# Designing a nanobody against 5-formyltetrahydrofolate cyclo-ligase

The target, 5-formyltetrahydrofolate cyclo-ligase from Alphaproteobacteria: MSEAAAKASLRSLLAQRRSALDPAWRKQASLRLAEQASGLPAPRHGGVVAGYLPIGEEIDPWPLIGVLTGAQCPVAAPVVVGKGRPLEFRILREGEPLEAGVMGTRHPAAGAPVVEPDFLIVPLLGFDRQGYRLGYGGGFYDRTLARLRRQRAIVAAGVAFDEQEVDSLPRGAHDERLDWIVTPTRLLAMSDM

The starting nanobody, numbered sequentially like the target: QVQLVESGGGLVQAGGSLRLSCAASGYTDSIAIMGWFRQAPGKEREGVAAMILIDDRPLYADSVKGRFTISRDKGKNTVYLQMDSLKPEDTATYYCAALAEGSNGIYKWHWGQGTQVTVSS

All structures and binding outcomes here are predictions, with no experimental measurements behind them.

## Step 1: I52D/Y107N/K108T

The binder's I52, in the CDR2 loop, rests against target A34 and E35. In CDR3, Y107 contacts target L31, W62 and P63, while K108 forms a salt bridge with target E94. Is the I52D/Y107N/K108T variant worse at binding than its parent sequence?

Yes, it is predicted to be far worse, with no reliable binding mode. An aspartate near target E35 could be repelled, but the mutations also remove a ring and a positive charge, so the cause is unresolved.

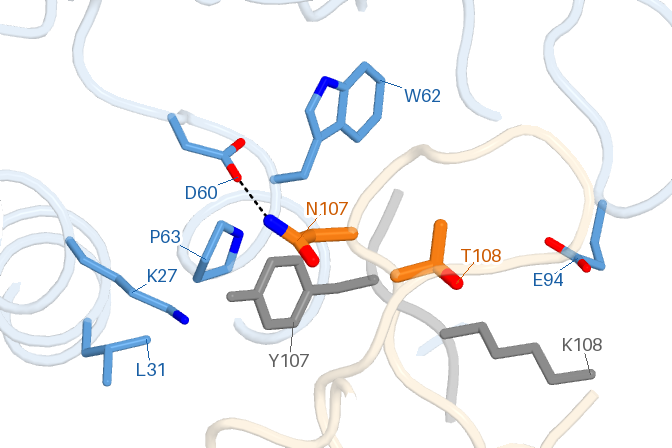
Y107N/K108T near target L31, W62, P63 and E94, with old side chains gray, new ones orange and target residues blue. Dashes in these pictures mark polar contacts in a single prediction; a bond that most other predictions lack is treated as absent in the text.

## Step 2: I52Y/L99F

The binder's I52 meets target A34 and E35, and its CDR3 residue L99 meets target P63 and G66. How would binding shift with aromatic rings at both positions?

It would likely weaken sharply, and the complex becomes uncertain. Either ring might be too bulky to fit against the target's helices.

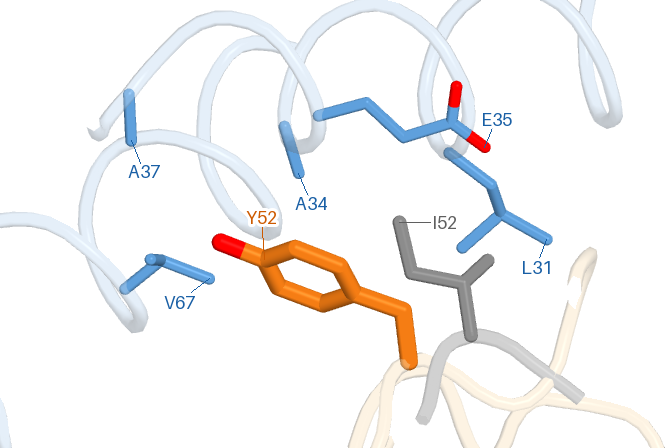
I52Y near target L31, A34 and E35.

## Step 3: I52V/I106M/Y107R

Alongside I52 and Y107, this step changes CDR3 residue I106, which lies against target L53 and L92. Should we expect the binder to improve?

No, expect a steep decline. No convincing complex emerges to show why, although all three mutations alter hydrophobic contacts. The starting design remains the parent sequence.

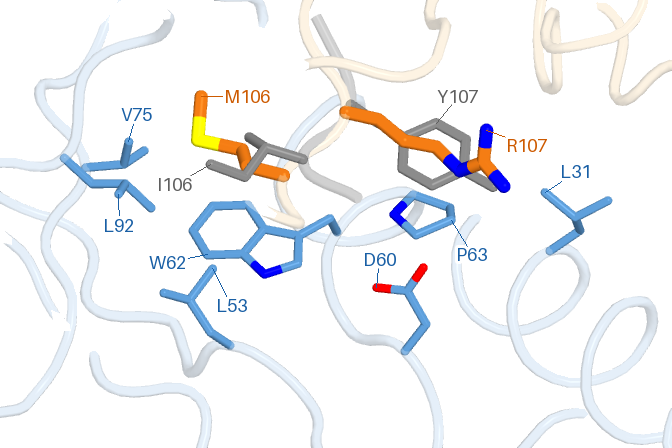
Y107R/I106M near target L31, L53, W62, P63 and L92.

## Step 4: I33L/L59A/Y107F

The binder's I33, in CDR1, grazes target A34 and V67. L59, in CDR2, rests on target E35, and Y107 covers target L31, W62 and P63. With these three replaced, does the binder hold on any differently?

Yes, it is predicted to lose much of its hold, leaving no dependable structure. Keeping a ring at 107 is not sufficient here. Shortening L59 may cost packing, but that mutation is not isolated.

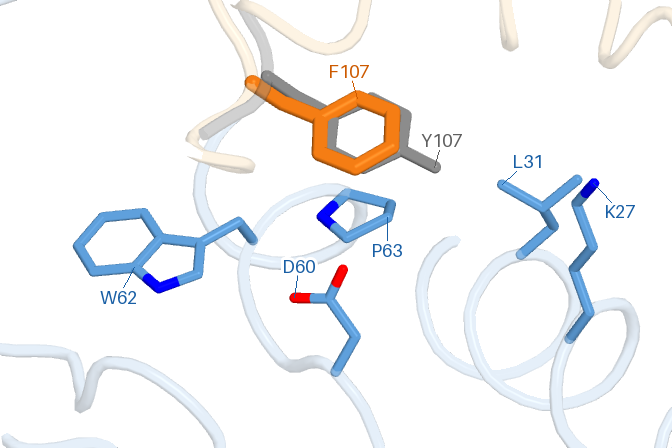
Y107F near target L31, W62 and P63.

## Step 5: I33L/Y107R/K108V

The binder's lightly engaged I33 changes along with Y107, on the target's W62 patch, and K108, the partner of target E94. Will this let the binder engage more strongly?

No, about as strongly in the prediction, and the parent sequence stays. R107 forms a salt bridge with target D60, V108 rests against target E94, and the binder's S103 hydrogen-bonds to that glutamate. These contacts may offset the lost ring and lysine. Evidently neither I33L nor Y107R is always harmful.

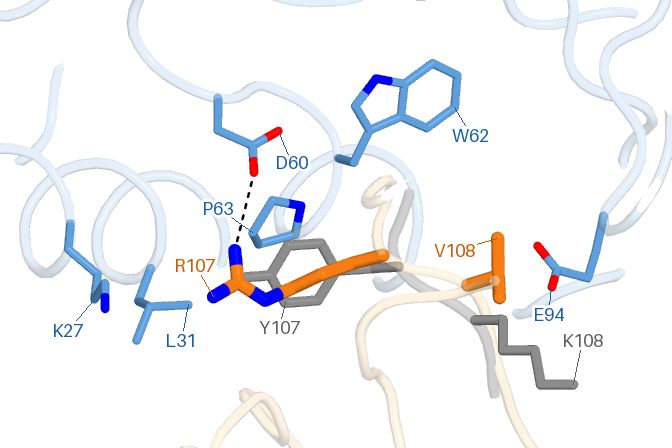
Y107R/K108V near target D60, W62, P63 and E94.

## Step 6: R57K

In CDR2, the binder's R57 forms a salt bridge with target E35 but also lies near the positive target R32. What is the binding verdict on a lysine here?

Favorable: stronger binding is predicted, and R57K joins the parent sequence. K57 still lies against target E35, though the salt bridge and the close approach to R32 are no longer evident. Less repulsion from a slimmer positive side chain may explain the gain.

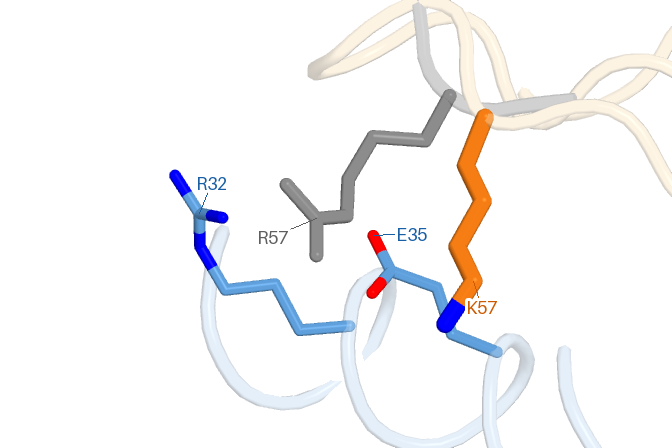
R57K near target R32 and E35.

## Step 7: A32Y

The binder's small CDR1 residue A32 sits against target L31. Is the A32Y variant worse at binding than the parent sequence?

Yes, it is predicted to be much worse. Y32 hydrogen-bonds to target K27 and contacts both K27 and L31, which does not explain the loss. Perhaps the ring crowds a space better suited to alanine.

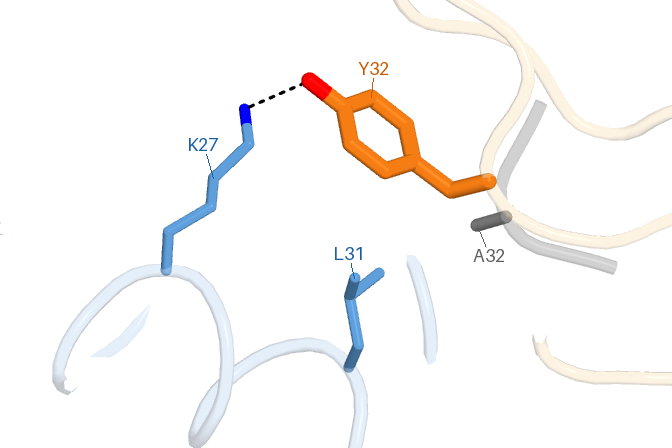
A32Y near target K27 and L31.

## Step 8: L59T

In the current parent sequence, L59 only brushes target E35 and V67. How would binding shift if the binder took on threonine here?

It would likely weaken. T59 makes no lasting contact with the target. Leucine's reach may matter even at the interface's edge, which would also fit the decline in the variant containing L59A.

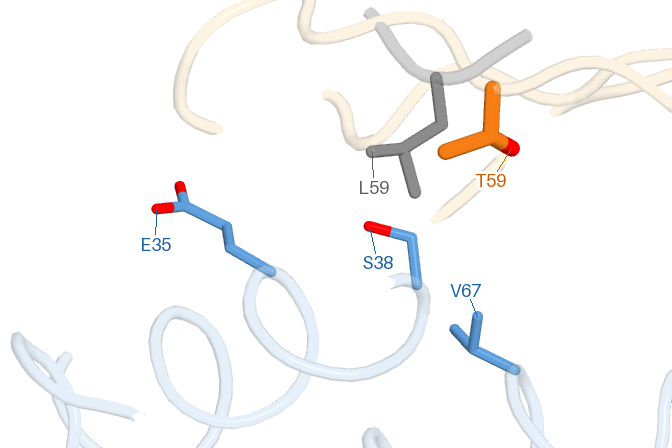
L59T near target E35, S38 and V67.

## Step 9: N104S/Y107N

In CDR3, N104 lightly touches target L98 and R106, while Y107 lies on target L31, W62 and P63. If we shorten both, should we expect improvement?

No, expect no meaningful change, so neither is kept. S104 stays peripheral, and N107 retains contact with target W62 and P63. The binder's E101 and K108 lose their salt bridges, but its S103 hydrogen-bonds to target E94, perhaps compensating as in step 5.

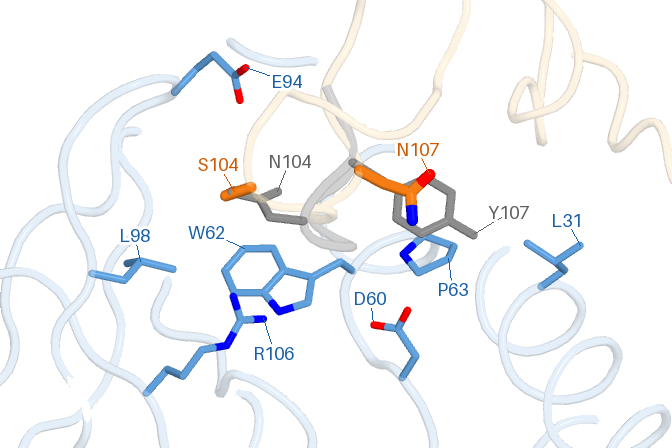
Y107N/N104S near target W62, P63, L98 and R106.

## Step 10: I54P

The binder's I54, in CDR2, leans on target Q28 and L31. If we swap in proline, does the binder hold on any differently?

Not really; the predicted hold is the same, and I54 stays. P54 only skims target Q28, and the binder's K108 loses its salt bridge. However, its D55 gains a hydrogen bond to target Q28 and moves clear of the negative E35, which may balance the losses.

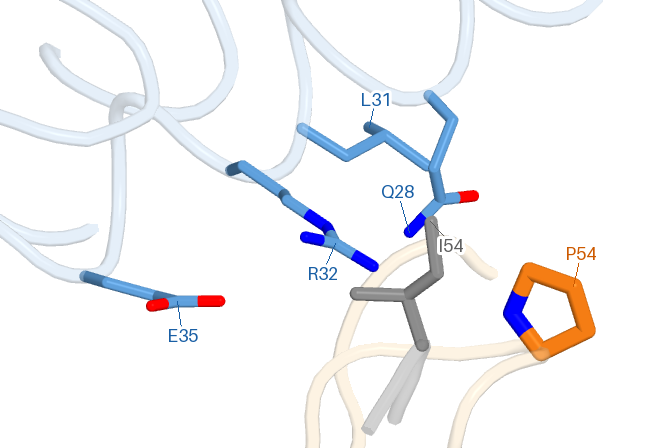
I54P near target Q28, L31 and E35.

## Step 11: G102L/W109L

In CDR3, G102 has no persistent target contact. W109 lies on target G66, G70 and A71 and hydrogen-bonds to the G66 backbone. Will leucines at both positions let the binder engage more strongly?

Yes, more strongly according to the prediction, and both enter the parent sequence. L102 packs against target E94, while L109 keeps only the G70 contact. The binder's I52 now meets target L31 and R32, and its K57 comes close to R32. New packing at 102 plausibly helps, but neither mutation is tested alone.

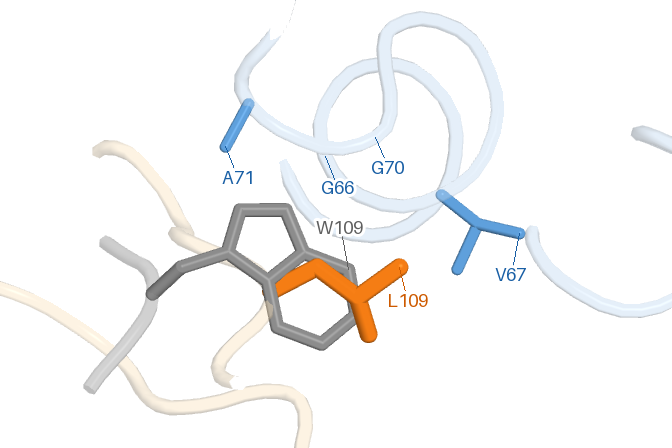
W109L near target G66, G70 and A71.

## Step 12: I33V/I52V

The binder's I33 now grazes target L31 and A34, and its I52 sits against target L31 and R32. What is the verdict on trimming both to valine?

Unfavorable: weaker binding is predicted. V33 just reaches target L31, V52 keeps L31 but loses R32, and the binder's K57 loses the salt bridge to target E35 that it has in this parent sequence. The valines may be too short for this binding orientation.

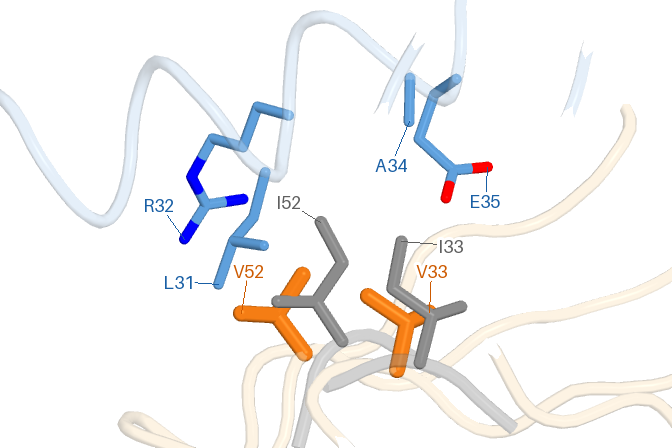
I52V/I33V near target L31, R32 and A34.

## Step 13: L99I/N104D/L109F

The binder's L99 contacts target P63, G66 and V67, N104 hydrogen-bonds to the target's R93 backbone, and L109 rests on target G70. Is this triple CDR3 variant worse than the parent sequence?

Yes, it is predicted to be far worse, with no trustworthy placement on the target. Both substitutions tried at 99 occur in sharply weakened designs, suggesting that leucine's shape matters, though neither came alone.

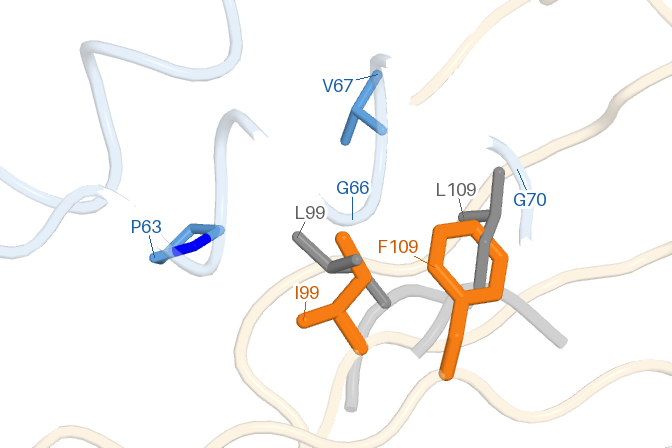
L99I/L109F near target P63, G66, V67 and G70.

## Step 14: I52V/D55S

In CDR2, I52 contacts target L31 and R32, and D55 forms a salt bridge with that arginine. How would binding shift with valine and serine in their places?

It would likely weaken greatly. V52 retains only target L31, S55 merely brushes target Q28, and the binder's K57 loses its bridge to target E35. Giving up both packing and charge pairing at target R32 may be the cost.

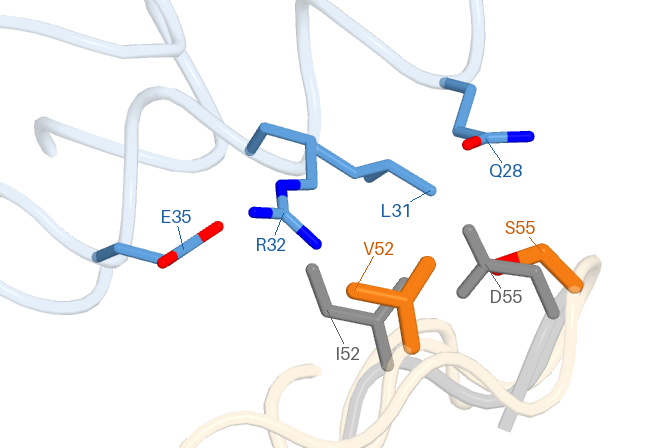
I52V/D55S near target Q28, L31, R32 and E35.

## Step 15: I54V/D55S

This time the binder's D55, paired with target R32, changes alongside I54, which touches target Q28 and L31. Should we expect improvement?

No, expect a large decline. V54 keeps target Q28 but loses L31, and uncharged S55 hardly reaches Q28. D55S is common to this step and the previous one, making it a suspect, although each also trims an isoleucine.

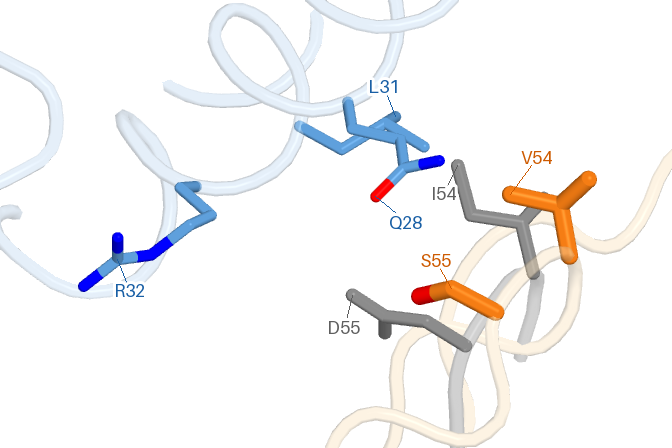
I54V/D55S near target Q28, L31 and R32.

## Step 16: D55G/E101R

The binder's D55 pairs with target R32, and its CDR3 residue E101 with target K27. Without these acids, does it hold on any differently?

Not really; predicted binding is unchanged, and so is the parent sequence. G55 skims target Q28, R101 finds no stable partner, and the binder's K57 loses its salt bridge. The backbone of its I54 now hydrogen-bonds to target Q28 in place of packing there. Glycine may permit a compensating loop shape, so the bridge to target R32 appears dispensable in some settings.

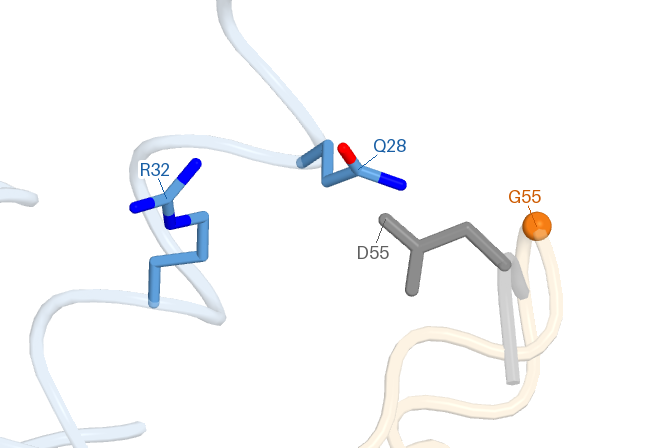
D55G near target Q28 and R32.

## Step 17: I33V/I52V/L109W

The binder's I33 lightly touches target L31 and A34, I52 meets target L31 and R32, and L109 rests on target G70. Will two valines and a restored tryptophan let it engage more strongly?

Yes, far more strongly in the prediction, and all three are kept. The binder shifts, placing V33 against target V67 and V52 against target A34 and E35. W109 again contacts target G66 and A71 and hydrogen-bonds to the G66 backbone. The framework engages too: F37 meets target G70, while E44 and the R45 backbone hydrogen-bond to target H45 and Q72, respectively. The binder's K57 loses both its bridge to target E35 and its proximity to R32.

Only L109W separates this variant from step 12, so tryptophan makes the difference in this background. It may anchor an orientation in which the valines fit.

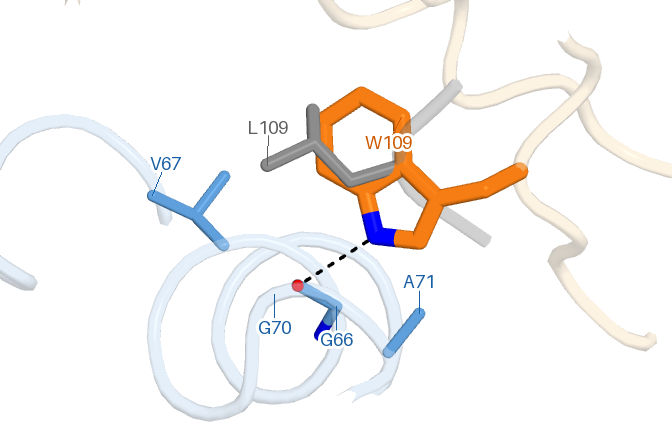
L109W near target G66, G70 and A71.

## The resulting design

The best design overall carries I33V/I52V/R57K/G102L, with W109 back as it began. It is predicted to bind far better than the starting nanobody, through a confidently modelled interface.

Its sequence: QVQLVESGGGLVQAGGSLRLSCAASGYTDSIAVMGWFRQAPGKEREGVAAMVLIDDKPLYADSVKGRFTISRDKGKNTVYLQMDSLKPEDTATYYCAALAELSNGIYKWHWGQGTQVTVSS

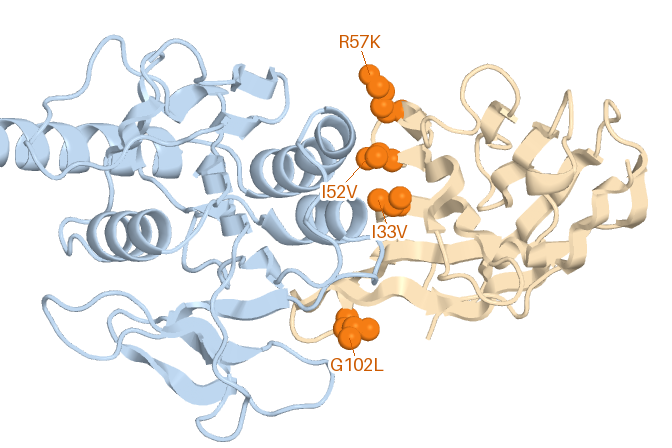
The final complex, with the target pale blue, the binder pale orange and side chains that differ from the start as orange spheres.

## What this target wants from a binder

The predictions favor hydrophobic cover over the target's helix from W62 to V67, supplied by binder V33, L99, Y107 and W109. Tryptophan at 109 offers both a broad face and a backbone hydrogen bond, and the valines at 33 and 52 are favored when it is present. Nearby, binder F37, E44 and R45 extend the interface into the framework.

Along the target's helix from K27 to E35, the favored binder has compact aliphatic residues at 52 and 54, lysine rather than arginine at 57, and acids at 55 and 101 facing target R32 and K27. On the target's L92–E94 loop, it places I106, L102 and a positive K108. The charge pairs and the ring at 107 can sometimes be traded for other contacts, though without predicted gain.

The predictions argue against tyrosine at binder position 32 and threonine at 59. Less certainly, because other mutations came with them, they disfavor serine at 55, aspartate or tyrosine at 52, and replacing L99.